# Substitutions in a minibinder against a cyanobacterial thiaminase-2/PQQC protein

A phenylalanine on a loop stood out at this otherwise largely helical site on a thiaminase-2/PQQC domain-containing protein from Cyanophyceae. A 77-residue minibinder was modelled with two helices against it. All structures and binding changes described here were computational predictions, not observations.

Target sequence: MQDVLEYIKHQEKKFSQLPFFQFLTNCKIDPEQRLVWFPCLAHFAMSFKDLNHDILQDESSDHPLQKIINQQSLEDGSHWKWYLRDLDTLGIDQVMRFSDFLKFIWSEKTIKTRRLSNNLVAMCRYETDILLKIVIIAAIEATGSTAQRAMAQVGDELQAVKNKRCFYISQHHVNVENAHFQFANENYLLNIELSAEQKAKALILVDYVFDSFTECMDGLMQFANQHKFKELVAKPKYALHR

Starting binder: GSLTFRNVDLLEAARILTDLMDRYIEDPNFSESVTLEVADEEALRYALLRLGSMKEYVELDGQVGSTVTFTVRRTDR

That phenylalanine was the target's Phe167. Each design below was made from, and compared with, the best so far, called the working design. Substituted residues are the binder's, and the partners they contact are the target's.

## S53A and D61Y

Ser53, on helix 2, lay against Asn175, while Asp61, on a strand, had no lasting partner. The pair was predicted to perform better than the starting binder and became the working design. Ala53 still met Asn175, and Tyr61 made no stable contact. Alanine may have favored the helix, but neither substitution was tested alone.

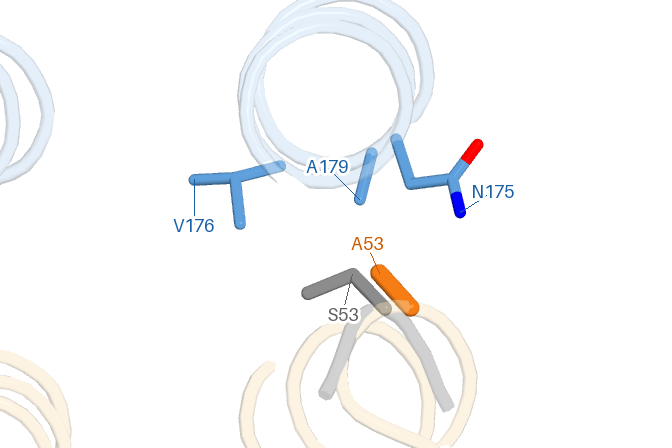
S53A (old side chain gray, new orange) beside the target's Asn175, Val176 and Ala179 (blue). Each close-up shows one of several predicted models, with close polar atoms joined by dashes; the description keeps to bonds found in a majority of the models.

## L11H and Y57I

Leu11, on helix 1, touched Glu59, Asn70 and Leu74. Tyr57, in a loop, hydrogen-bonded to Arg165 and met Phe167 and His172. Predicted affinity declined. His11 hydrogen-bonded to Glu59 but lost Asn70, Ile57 only grazed Arg165, and the binder's Arg15 lost its salt bridge to Glu59. One new hydrogen bond apparently could not repay these losses.

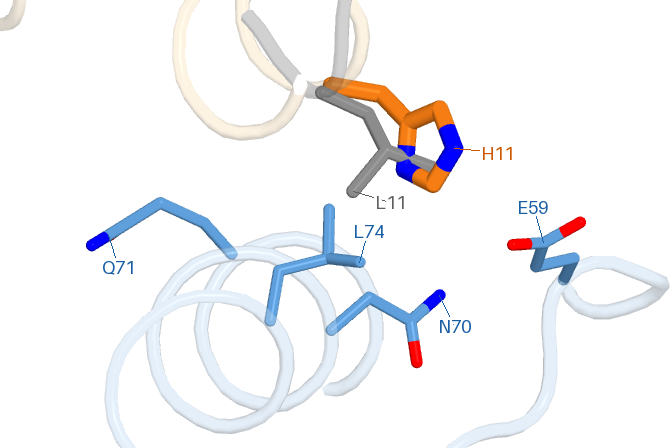
L11H with the target's Glu59, Asn70, Gln71 and Leu74.

## E42M

Glu42, on helix 2, rested on Phe183 and hydrogen-bonded to Tyr188. According to the model, E42M increased binding, and it was carried forward. Methionine kept the Phe183 contact without the hydrogen bond. A nonpolar chain probably suited the aromatic ring better than a carboxylate, which is costly to remove from water.

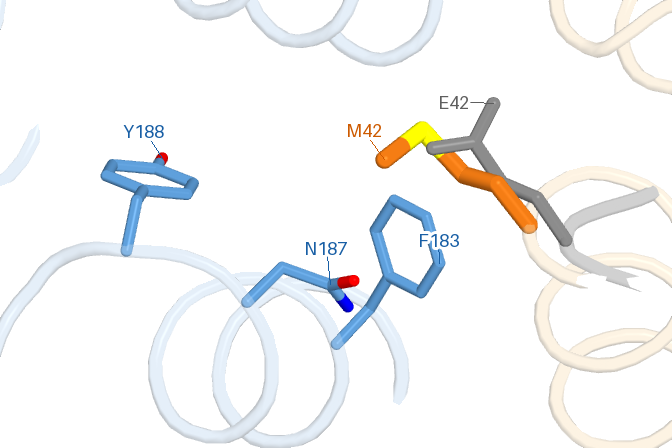
E42M with the target's Phe183, Asn187 and Tyr188.

## I25Y and R74E

Ile25, on helix 1, sat against Trp82 and Phe167, and the binder's loop residue Arg74 lay near the like-charged Arg165. Together the substitutions destabilized the modelled complex. Tyr25 added a hydrogen bond to His172 and Glu74 paired with Arg165, but the binder's Met21 and Tyr24 both left Phe167. The larger ring may have displaced them.

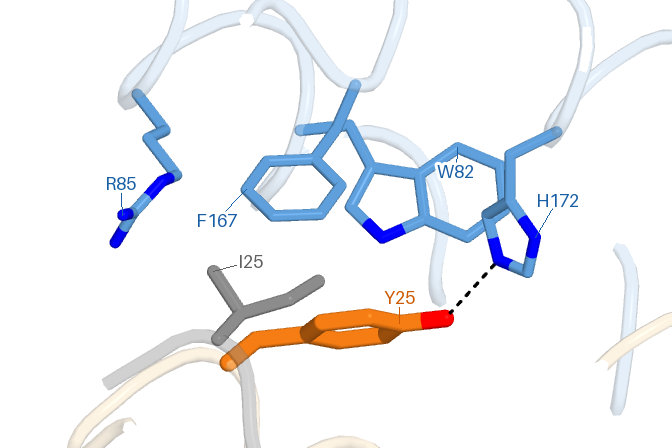
I25Y with the target's Trp82, Arg85, Phe167 and His172.

## Y57L

Tyr57 hydrogen-bonded to Arg165 and leaned on it and on His172. The Y57L variant was expected to bind about the same, and tyrosine stayed. Leucine only brushed both partners, suggesting that the tyrosine's contacts contributed little here.

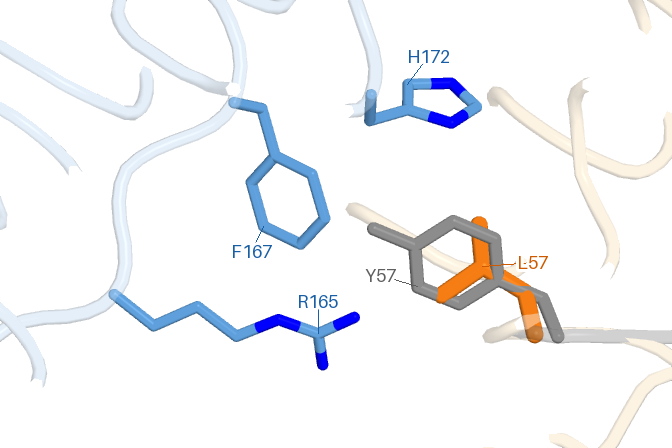
Y57L with the target's Arg165, Phe167 and His172.

## I25M and R45A

Ile25 touched Trp82 and Phe167, and Arg45, on helix 2, formed a salt bridge with Glu186. This form was predicted to perform worse than the working design. Met25 preserved the isoleucine's contacts, whereas Ala45 scarcely reached Phe183. The missing salt bridge was a plausible cause, though methionine's flexibility could also have counted.

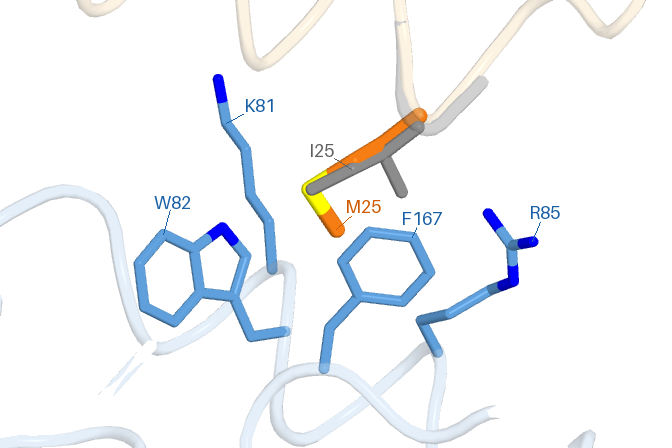
I25M with the target's Lys81, Trp82, Arg85 and Phe167.

## L11Y and R15I

Leu11 met Glu59, Asn70 and the target's Leu74, while Arg15, a helical turn away, touched that leucine and paired with Glu59. Computed affinity fell. Tyr11 hydrogen-bonded to the target's Gln57 and Glu59, and Ile15 kept only the leucine contact. The new bonds may have been poor substitutes for the charge pair.

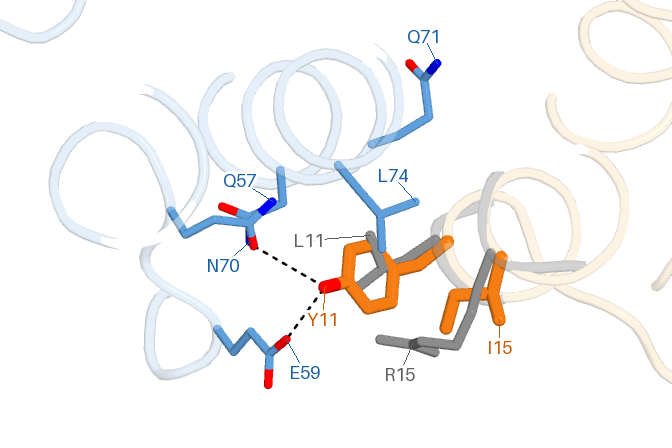
L11Y and R15I with the target's Gln57, Glu59, Asn70, Gln71 and Leu74.

## Y24H and L49F

Tyr24, on helix 1, lay on Phe167 and hydrogen-bonded to Arg165, while Leu49, on helix 2, met Gln182 and Phe183. In the model, binding decreased sharply. His24 held no stable contact. Phe49 extended to Glu186, which lost its salt bridge with the binder's Arg45. Lost aromatic packing, crowding or both could have been responsible.

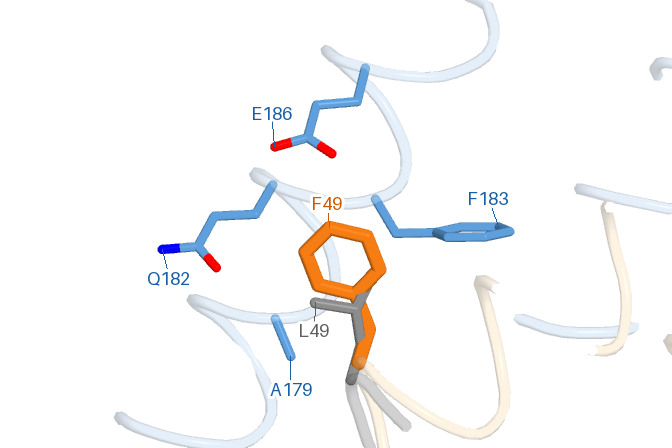
L49F with the target's Ala179, Gln182, Phe183 and Glu186.

## A53K

Ala53 nestled against Asn175 and Val176. A53K destabilized the predicted complex, and alanine was retained. Lysine left both partners for Ala179, and the binder's Met21 and Tyr24 lost Phe167. A long, charged side chain probably fitted this close approach poorly and shifted the binder.

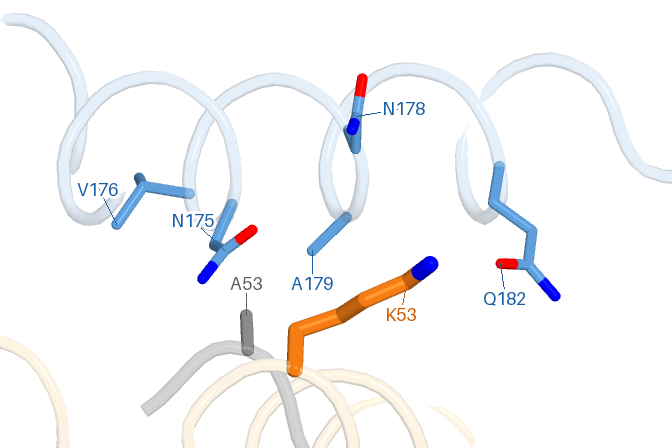
A53K with the target's Asn175, Val176, Asn178, Ala179 and Gln182.

## R50M and R74L

Arg50, on helix 2, formed a salt bridge with Glu75, and Arg74 still sat near Arg165. This variant was expected to bind better and became the working design. Met50 settled on Val176 and the binder's new Leu74 on Arg165, while its Tyr46 lost contact with Glu75. Nonpolar packing and relief of repulsion may have outweighed the lost polar bonds, but the two substitutions' shares were unresolved.

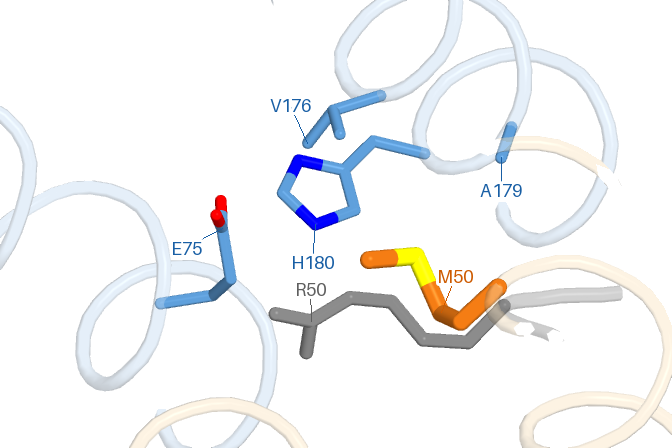
R50M with the target's Glu75, Val176, Ala179 and His180.

## T18L

Thr18, on helix 1, touched the target's Leu74. The T18L form was predicted to perform far worse. Leucine also reached Ser78, but the binder's Tyr24 came off Phe167. The extra bulk may have wedged the helix away from the target.

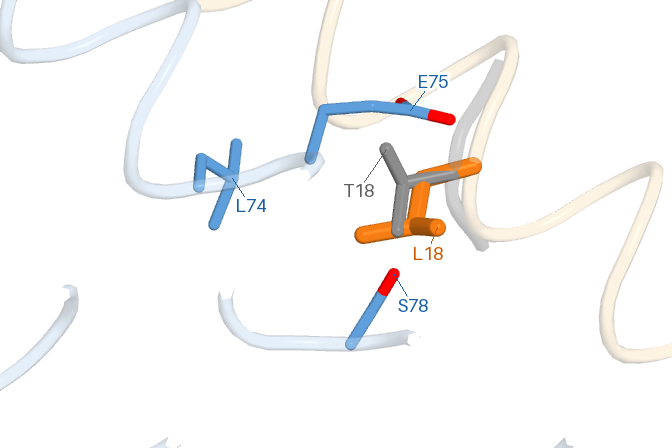
T18L with the target's Leu74, Glu75 and Ser78.

## R45D and L49I

Arg45 paired with Glu186, and Leu49 lay against Gln182 and Phe183. Predicted affinity dropped below the working design's. Asp45 hydrogen-bonded to Asn187 but put a negative charge near Glu186. Ile49 added Ala179, while the binder's Met21 lost Phe167 and His172. Repulsion was a likely contributor, though the branched isoleucine could have mattered too.

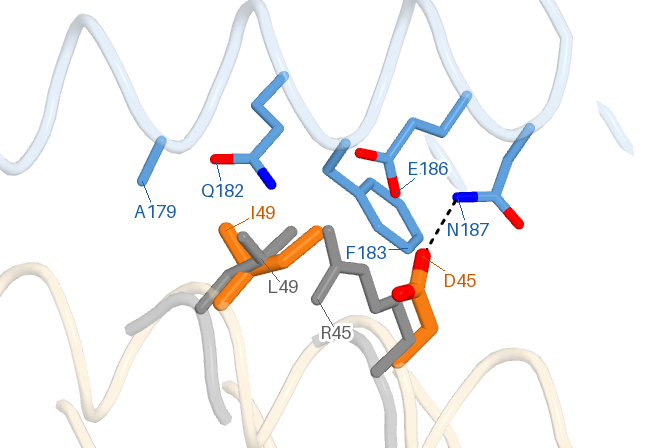
L49I and R45D with the target's Ala179, Gln182, Phe183, Glu186 and Asn187.

## M42E and M54D

Met42 covered Phe183 and Asn187, and Met54, also on helix 2, touched His172. According to the model, the pair greatly decreased binding. Glu42 bonded to Lys67 and Tyr188 but left Phe183, and Asp54 hydrogen-bonded to His172. The binder also lost packing at Val176. As the earlier E42M result suggested, polar bonds seemed a poor trade for methionine's packing.

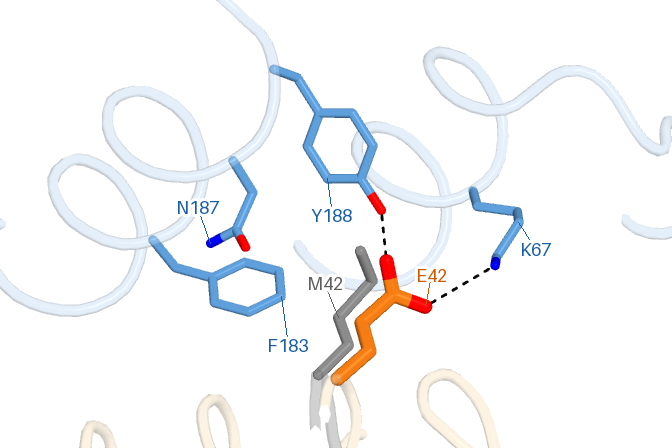
M42E with the target's Lys67, Phe183, Asn187 and Tyr188.

## L11R and P28K

Leu11 spanned the target's Glu59, Asn70, Gln71 and Leu74, while Pro28, in a loop, grazed Arg85. The modelled complex was strongly destabilized. Arg11 kept only Glu59, forming a salt bridge as the binder's Arg15 lost its own, and Lys28 found no regular partner. Packing was apparently sacrificed for no net charge pair, and removing proline may have loosened the loop.

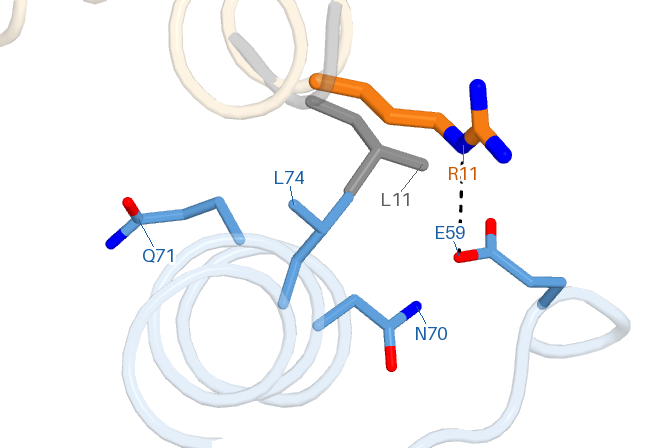
L11R with the target's Glu59, Asn70, Gln71 and Leu74.

## Y57N and L74D

Tyr57 lay against Arg165, Phe167 and His172, and the binder's Leu74 against Arg165. This variant was expected to bind worse. Asn57 hydrogen-bonded to Arg165 and Asp74 formed a salt bridge with it, but Phe167 lost the binder's residues 21 and 57. Polar bonds to a probably exposed arginine may have been worth less than the packing they replaced.

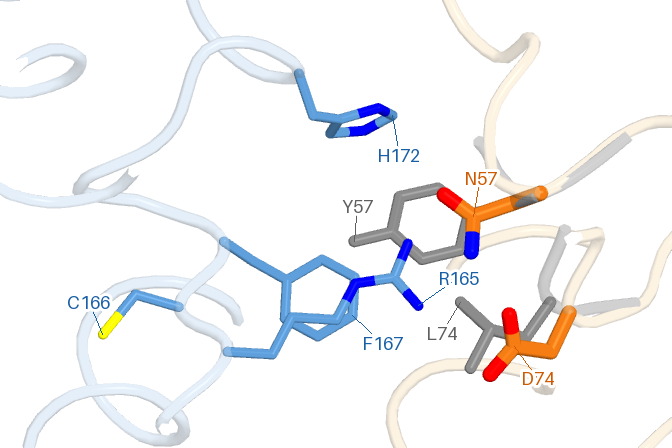
Y57N and L74D with the target's Arg165, Cys166, Phe167 and His172.

## T18N

Thr18 again rested on the target's Leu74. The T18N form was predicted to perform worse than the working design. Asparagine kept that contact and added a hydrogen bond to the leucine's backbone, so the contacts did not explain the decline. As with T18L, the space may have suited compact threonine better.

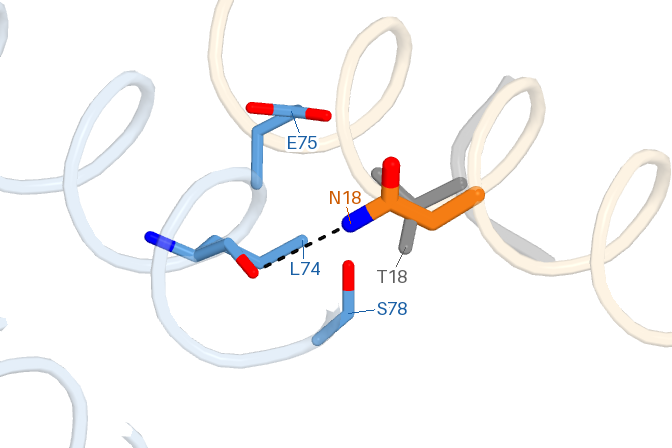
T18N with the target's Leu74, Glu75 and Ser78.

## The final design and the target's preferences

The best design carried E42M, R50M, S53A, D61Y and R74L. Its interface was modelled with confidence, and it was predicted to bind far better than the starting binder.

Final binder: GSLTFRNVDLLEAARILTDLMDRYIEDPNFSESVTLEVADEMALRYALLMLGAMKEYVELYGQVGSTVTFTVRLTDR

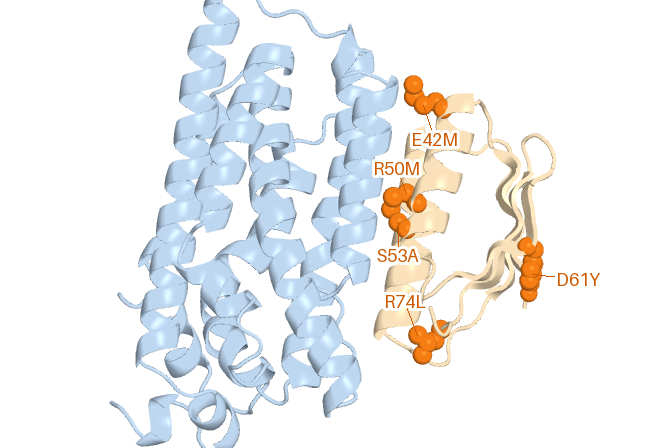
The final complex, with the target pale blue, the binder pale orange and side chains that differ from the start as orange spheres.

The predictions favored nonpolar cover for the target's two phenylalanines. The binder's Met21, Tyr24 and Ile25 surrounded Phe167, and its Leu10, Met42, Tyr46 and Leu49 surrounded Phe183. Loss of Phe167 contacts recurred among the weaker designs, although Tyr57 tolerated leucine. Compact side chains were preferred at binder positions 18 and 53. Leucine at 11 and 74 and methionine at 50 and 54 also fared best, though these were only varied in pairs.

The favored designs kept the binder's Arg15 with Glu59, Asp22 with Lys81 and Arg45 with Glu186, although Asp22 was never varied. The predictions argued against bulk at 18 or 53, acid at 42 or 45, and giving up nonpolar packing merely to add a hydrogen bond or salt bridge.